Mutating a minibinder against a bacterial ABM domain-containing protein

The surface this 93-residue minibinder covered was a mostly helical face of a bacterial ABM domain-containing protein, where an isoleucine, alanines, a glycine and a proline lay among charged side chains. All structures and all effects on binding described here were computed, not measured.

Target sequence: MAKRKAKRAASRRSGKKKSSRRTRSRPRANAKLPKDAVTLIVLLRAREGQETILEAELRALVGPTRKEEGCLRYDLYRSADTSGALLLQEVWETREAHTEHTHSPHFLRWNARKDALLAGRDATFWRQVV

Starting binder sequence: SKEAARRLLRALLLVLKDRYEDFQNIDFSPEELRVQRDNFEFIFNSIKRVLERSGDPRAEEAARMYREYVENVKNAPDEEVLAFTKRFIEAFE

Predicted complex (target, then binder):
Amino acid sequence: MAKRKAKRAASRRSGKKKSSRRTRSRPRANAKLPKDAVTLIVLLRAREGQETILEAELRALVGPTRKEEGCLRYDLYRSADTSGALLLQEVWETREAHTEHTHSPHFLRWNARKDALLAGRDATFWRQVV
Amino acid sequence: SKEAARRLLRALLLVLKDRYEDFQNIDFSPEELRVQRDNFEFIFNSIKRVLERSGDPRAEEAARMYREYVENVKNAPDEEVLAFTKRFIEAFE
């Protein structure tokens, strides 16, 4: 009886460690970003009649971009107030990781198409304060 | 206009073909694949809406296929999602 109790306790602690062994660092709230991390906010406004295609193309960026090694966050928002207005919130481990992103096949495909879709684009870099 | 609707449909079908290729060729994680299934849903609905708003006689078929995706295919194995998406492209291309 005592032997099984000890084995169960060890097994439970080992099992808990398995679920905590994530290699991706994608914390959302309360996590401190790496020292060299950059945050990018991209505001995008569709040309009239291109709203649906713009969103379809931006949605297509999310999955492949989140696979990139230095991508910590890549979230797409639709404006609650303005039709055809979208926002990307991006967090990269380093400026270099963001630069590599701009050479990726999925970025190049987007970049080749974006001018036909956009009436405006504004991209700004930010640093976390708290 | 009818011409603007045709251009939009062609553009959406091209995006859908690109997403089909991505689903087939990129080694997505299970969580990432769920995002791709949502992207398919968005595009299928968008094509349905273009056809509906333009009075295209194919709108009813698009609506049926969209409902089938949402109800039966979105959470099916990857091979069924790919097969469905290929049929969707062929039906409206």
């Amino acid at each position: 009886m005592a032997k099984r109790k000890a084995k169960r306790a060890a097994s439970r602690r080992s099992g808990k460690k398995k679920s905590s062994r994530r290699t991706r660092s994608r914390p959302r709230a309360n996590a401190k970003l790496p020292k060299d991390a950059v945050t990018l906010i991209v505001l995008l406004r569709a040309r009239e009649g291109q709203e649906t295609i713009l969103e379809a193309e931006l949605r297509a960026l999310v999955g492949p971009t989140r696979k990139e090694e230095g991508c910590l966050r890549y979230d797409l928002y639709r404006s609650a107030d303005t039709s055809g207005a979208l926002l990307l919130q991006e967090v990269w481990e380093t400026r270099e990781a963001h630069t590599e992103h701009t050479h990726s096949p999925h970025f190049l495909r987007w970049n080749a198409r974006k001018d036909a879709l956009l009436a405006g684009r504004d991209a700004t870099f930010w640093r976390q304060v708290v | 206009s009818k011409e603007a609707a045709r251009r939009l449909l062609r553009a959406l079908l091209l995006v859908l073909k690109d997403r089909y290729e991505d689903f087939q060729n990129i080694d997505f994680s299970p969580e990432e694949l769920r995002v791709q299934r949502d992207n398919f849903e968005f595009i299928f609905n968008s094509i349905k809406r273009v056809l509906e708003r333009s009075g295209d006689p194919r709108a009813e078929e698009a609506a049926r296929m969209y409902r089938e995706y949402v109800e039966n295919v979105k959470n099916a194995p990857d091979e069924e999602v790919l097969a469905f998406t290929k049929r969707f492209i062929e039906a409206f291309e």

In the starting model, the binder met this face with its first helix, the following loop and its second helix. Each mutant was made from, and compared with, the best design up to that point, which I call the current lead. Initially that was the starting binder.

The first mutant was S29Q/F42E. Binder S29, in the loop, had no consistent contact with the target, while F42 in helix 2 rested against target T52, E55, A56 and R59. Predicted affinity was lower, and the complex could not be modelled reliably. Replacing an aromatic ring with a carboxylate probably removed useful packing and put a negative charge beside target E55, although a contribution from S29Q could not be excluded.

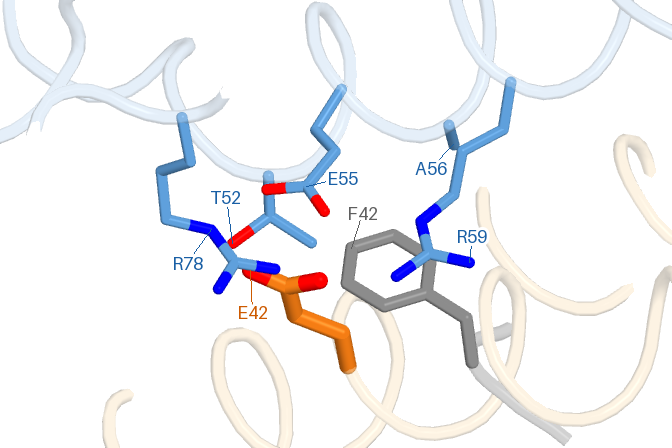
Binder mutation F42E is shown with target T52, E55, A56 and R59, with the old side chain in gray, the new one in orange and target residues in blue. Throughout, dashed lines are the polar contacts of just the one model drawn; the text counts only contacts that most of the models share.

D22K reversed the charge of an aspartate in binder helix 1 that formed a salt bridge with target R109. The mutation was predicted to be damaging, and no trustworthy binding geometry emerged. The likely reason was electrostatic, since lysine would turn an attraction to the arginine into a repulsion.

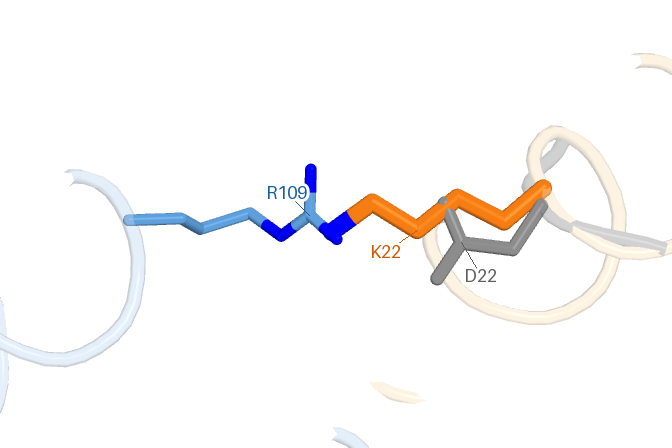
Binder mutation D22K is shown beside target R109.

In D18L/E32D, the original binder D18 in helix 1 lay against target R109 and formed a salt bridge with R113, and binder E32 in helix 2 leaned on target K67. This pair had lower predicted affinity, with the binder's placement left uncertain. Leucine cannot pair with an arginine's charge, and aspartate has less reach than glutamate. I suspected the lost salt bridge more, but this mutant did not separate the two.

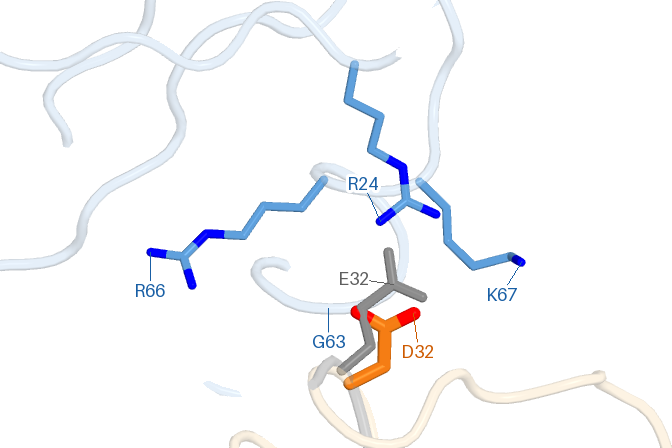
Binder mutation E32D is shown with target R24, G63, R66 and K67.

E32M/N39Y changed two residues in binder helix 2. E32 touched target K67, while N39 sat against target R59 and hydrogen bonded to its backbone. The combination was predicted to be damaging and gave no dependable model of the complex. A hydrogen bond to backbone demands a particular distance and angle, which a bulky tyrosine probably could not reproduce. Methionine also removed a negative charge near the target lysine, so either mutation could have been responsible.

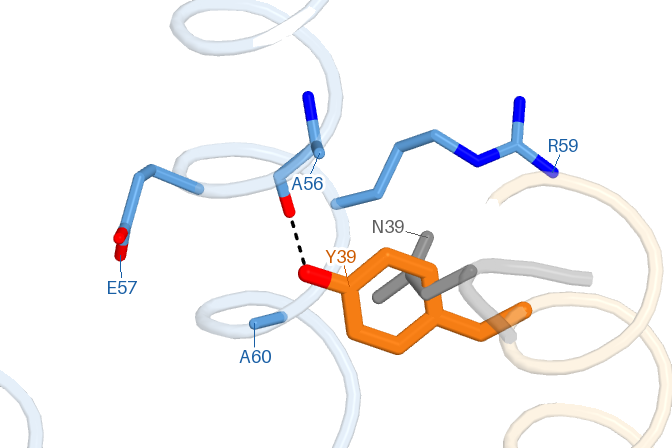
Binder mutation N39Y is shown near target A56, E57, R59 and A60.

Next came L8D/F28M. Binder L8 in helix 1 contacted target I53, and F28 in the loop lay across target G63, P64 and K67. Predicted affinity came out lower, and the binder had no well-defined position. A short, charged aspartate seemed a poor partner for isoleucine, and methionine might have altered how the loop sat, but there were no reliable contacts to check either idea against.

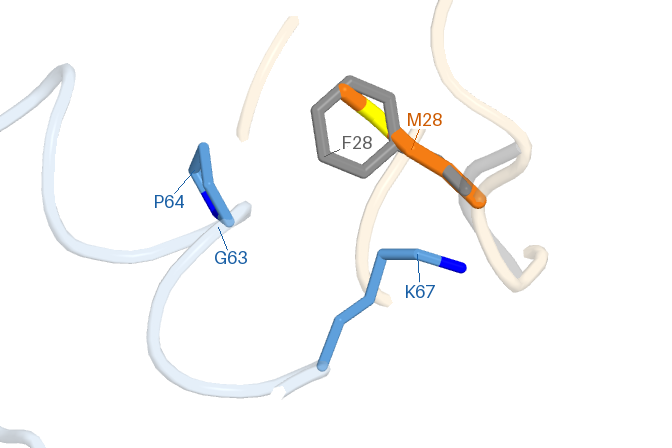
Binder mutation F28M is shown with target G63, P64 and K67.

E32D/Q36Y shortened the binder glutamate next to target K67 and replaced Q36, a helix 2 residue that only grazed target G63 and P64. It was predicted to be tolerated, with about the same affinity, so the starting binder remained the current lead. In a shifted pose, D32 met target G63 and Y36 just reached target A60 and P64. Binder F28 lost its contact with target P64, and N39 lost its hydrogen bond to the backbone of target R59. Since aspartate was acceptable at position 32 here, D18L looked the likelier culprit in the earlier pair.

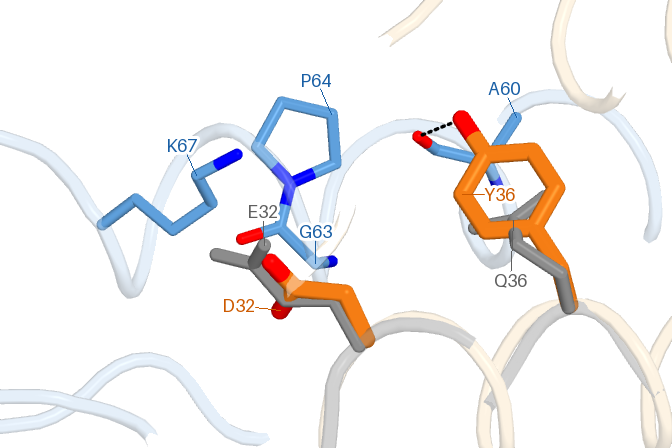
Binder mutations E32D/Q36Y are shown with target A60, G63, P64 and K67.

D38R reversed a charge in binder helix 2, at a residue that made only glancing contact with target R59. Predicted affinity was lower, and no convincing complex was obtained. Charges act beyond touching distance, so even a peripheral arginine could plausibly have been repelled by target R59 and the generally basic surface.

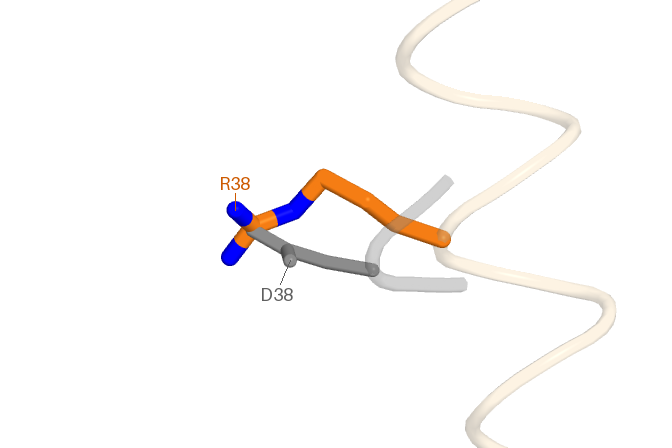
Binder mutation D38R is shown, with no target residue close enough to be drawn.

D22M/D27T replaced binder D22, the salt bridge partner of target R109, and loop residue D27, whose backbone hydrogen bonded to target K67. The pair was predicted to be damaging, leaving the binding mode unresolved. Together with D22K, this suggested that position 22 benefited from its negative charge. However, the branched threonine might also have disturbed the loop, and the mutant lost two acids at once.

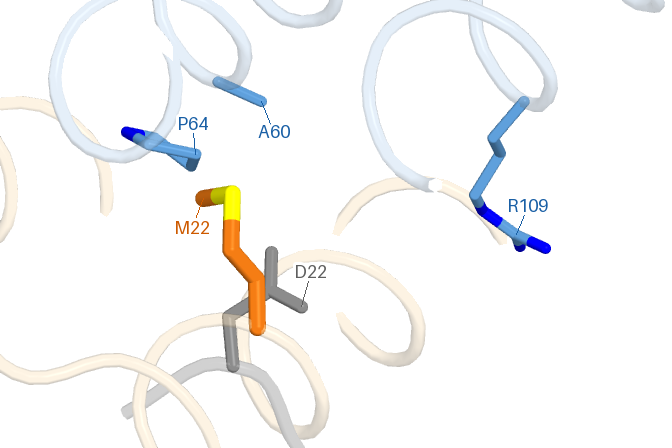
Binder mutation D22M is shown with target A60, P64 and R109.

F28Q put a polar amide in place of the binder loop's aromatic ring, which had covered target G63, P64 and K67. Predicted affinity was much higher, and this mutant became the current lead. Q28 itself made no persistent target contact. The binder shifted, and its E31 gained salt bridges with target R26 and R66, while its I26 left target K67 and its D18 came near the like charge of target E57. The benefit was therefore probably indirect, arising from a new pose with additional charge pairing.

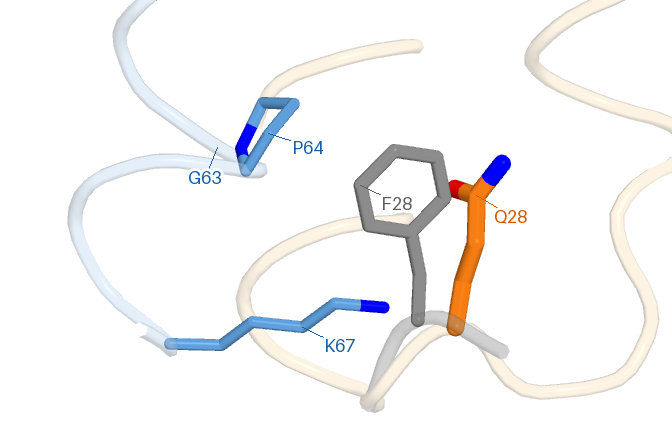
Binder mutation F28Q is shown with target G63, P64 and K67.

On that background, R19V/Q24R altered binder helix 1. R19 touched target A60 but also sat near the positive charge of target R109, and Q24 had no stable contact. The pair was predicted to be advantageous and was carried forward. V19 kept the contact with target A60, and R24 found no steady partner. As the pose adjusted, binder L14, V15 and D22 gained packing against target R113, A56 and P64, respectively, while binder E32 lost its contact with target G63 and its salt bridge to K67. Valine probably suited the small nonpolar alanine while relieving repulsion, though neither mutation was tested alone.

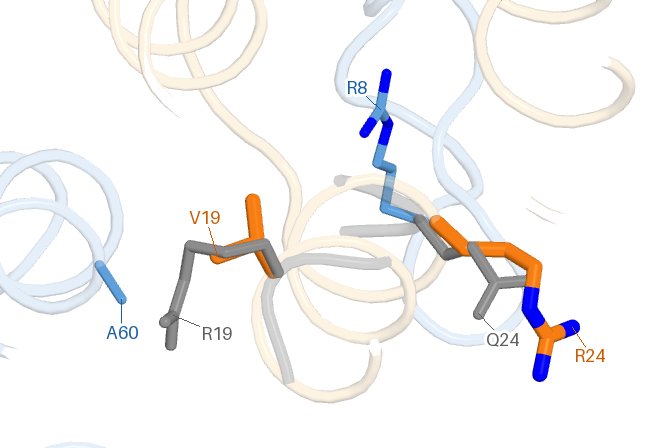
Binder mutations R19V/Q24R are shown with target R8 and A60.

L33D introduced an acid in binder helix 2, at a leucine with no regular target contact. Predicted affinity was essentially unchanged, and the mutation was not kept. D33 did not engage the target either, although the pose moved and binder E32 lost a hydrogen bond to the backbone of target K67. Extra negative charge apparently offered little at a site without a partner.

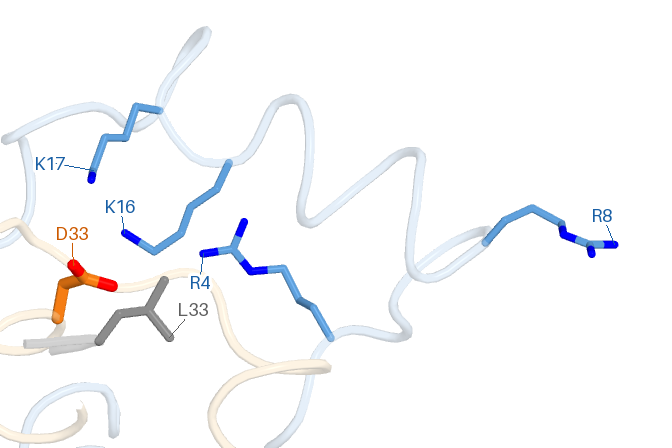
Binder mutation L33D is shown with target R4, R8, K16 and K17.

P30D/N39Q paired a change at binder P30, which began helix 2 and had no lasting target contact, with a longer amide at N39, the residue hydrogen bonded to the backbone of target R59. Here predicted affinity was much lower. D30 only brushed target R12, and Q39 still lay against target R59 but lacked the hydrogen bond. In the altered pose, binder I26 came off target P64 and binder D18 moved away from target E57. Glutamine may have been too long for the site, in line with the tyrosine mutant. Yet E32D/Q36Y had lost the same bond without a penalty, so the added bulk or the loss of proline could have mattered as well.

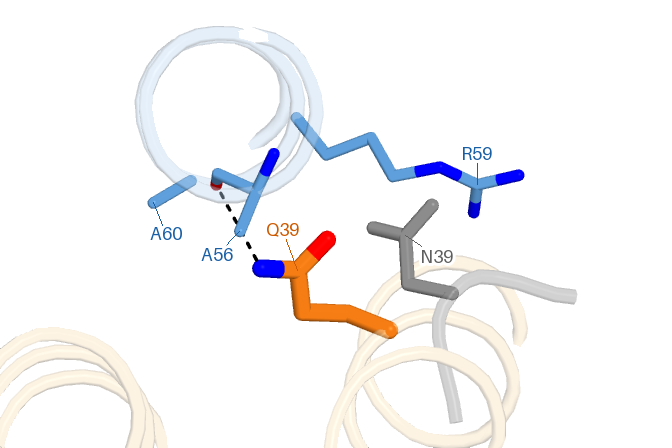
Binder mutation N39Q is shown with target A56, R59 and A60.

L14F/F23Y enlarged two residues of binder helix 1. L14 rested on target R113, whereas F23 had no settled contact with the target. The mutant was predicted to be strongly damaging. F14 scarcely reached R113, and the binder moved so that its E32 lost both its packing on target R66 and its hydrogen bond to the K67 backbone. Binder D18 again drew away from target E57. Leucine perhaps fitted along the arginine better than a rigid ring did, or the tyrosine hydroxyl may have upset the binder's own packing.

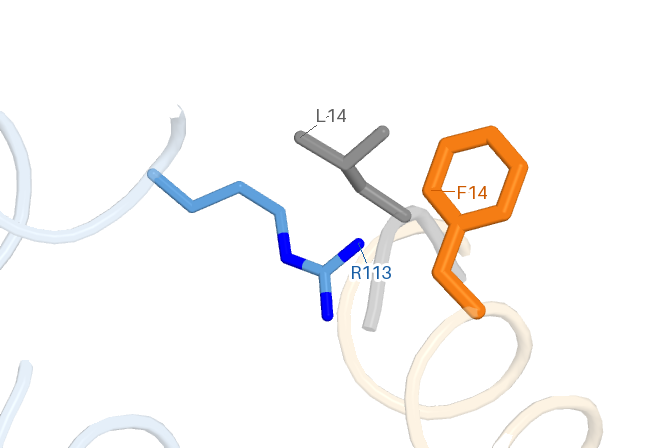
Binder mutation L14F is shown beside target R113.

L8E/Q28F placed a glutamate at the binder leucine touching target I53 and restored phenylalanine at position 28, where glutamine by now skimmed target G63, P64 and K67. Predicted affinity was higher, making this the current lead. E8 still contacted target I53, and F28 settled on target G63 and K67. With the accompanying shift, binder E32 traded its contacts with target R66 and the K67 backbone for a salt bridge to K67. Binder N39 gained a hydrogen bond to target R59, and binder V35 left target V62.

Glutamate has one more methylene than aspartate, which might have let it touch the isoleucine while keeping its charge exposed, unlike the earlier L8D. Position 28 was harder to read, because removing phenylalanine had helped greatly before. Its effect may have depended on the surrounding sequence, or L8E may have outweighed a cost. The contacts did not settle this.

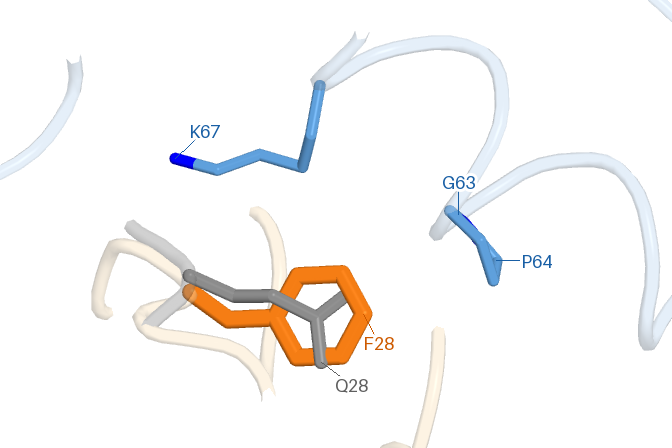
Binder mutation Q28F is shown with target G63, P64 and K67.

L12F/F28W added bulk at binder L12, in helix 1 against target I53, and at F28, on target G63 and K67. These mutations were predicted to be tolerated but brought no clear gain, so the current lead stood. F12 spread over target T52, I53 and A56, and W28 covered target G63, P64 and K67. However, the pose changed, separating binder E8 from target I53 and binder D22 from target P64, and removing the newly gained hydrogen bond from N39 to target R59. The gains and losses plausibly cancelled.

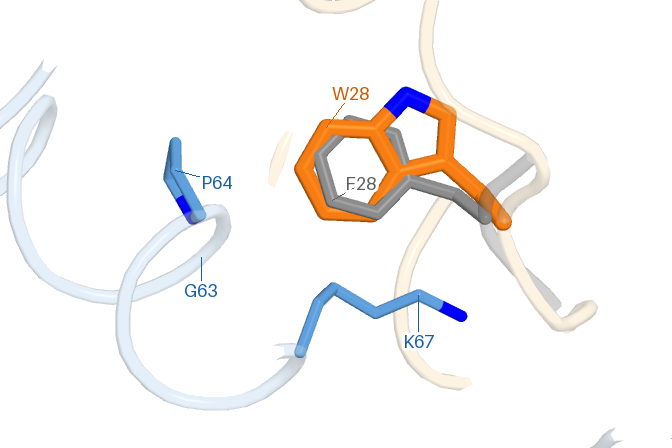
Binder mutation F28W is shown with target G63, P64 and K67.

D18T/D27G removed two binder acids. D18 formed salt bridges with target R109 and R113 but also lay near target E57, and D27 bonded to target K67 through its backbone. Predicted affinity stayed about level, and the mutant was not adopted. T18 lay against target R109 and hydrogen bonded to it, and G27 kept the backbone bond, which needs no side chain. In the shifted pose, binder D22 lost its contacts with target P64 and R109. Threonine probably compensated by keeping a polar link to the arginine, something leucine could not do, while avoiding repulsion from E57.

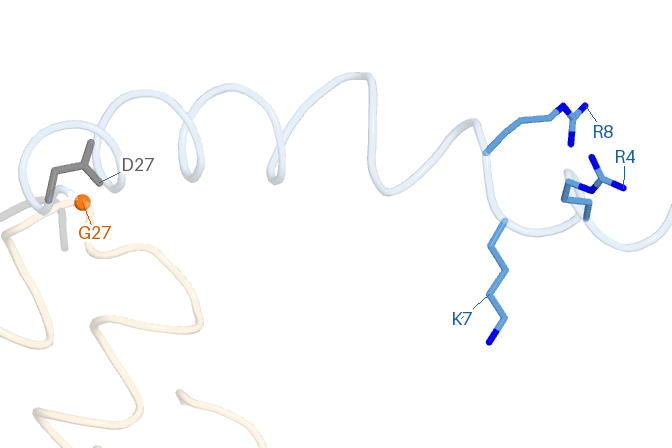
Binder mutation D27G is shown with target R4, K7 and R8.

The best design overall was the one produced by L8E/Q28F. Because position 28 had returned to phenylalanine, it differed from the start only by L8E/R19V/Q24R. Its predicted affinity was much higher than that of the starting binder, and its interface was modelled with confidence.

Final binder sequence: SKEAARRELRALLLVLKDVYEDFRNIDFSPEELRVQRDNFEFIFNSIKRVLERSGDPRAEEAARMYREYVENVKNAPDEEVLAFTKRFIEAFE

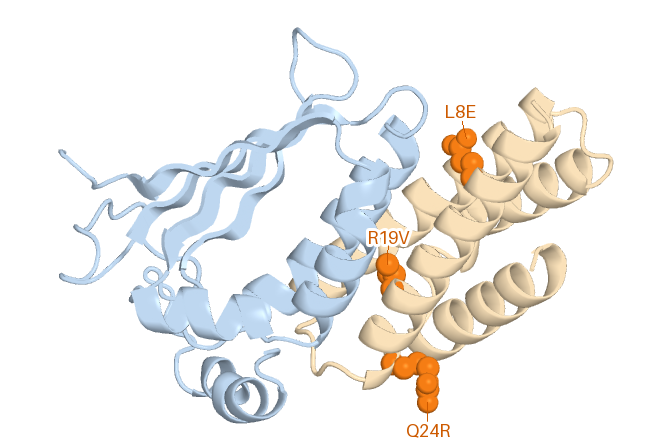
The whole final complex is shown with the target in pale blue, the binder in pale orange and the side chains that differ from the start as orange spheres.

Taken together, the predictions favored a binder with a nonpolar middle and well-placed acids around it. Binder A11, L12 and the stem of E8 covered target I53, V15 and V19 lay over target A56 and A60, and the ring of F42 spanned target T52, E55, A56 and R59. Around these, binder L14 rested on target R113, D18 and D22 paired with target R109, D18 also with R113, and E32 with target K67. Asparagine was the preferred residue tried at binder position 39, against the backbone of target R59. There was more freedom elsewhere in the binder: threonine at 18, glycine at 27 and aspartate at 32 were accepted in paired mutations, and position 28 took glutamine or an aromatic ring depending on the background.

The clearest thing to avoid was a positive charge facing the target's arginines, as at binder positions 22 and 38. With less certainty, because the mutations came in pairs, the predictions also disfavored an acid at 42, aspartate at 8, nonpolar residues at 18 and 22, and larger side chains at 14 and 39.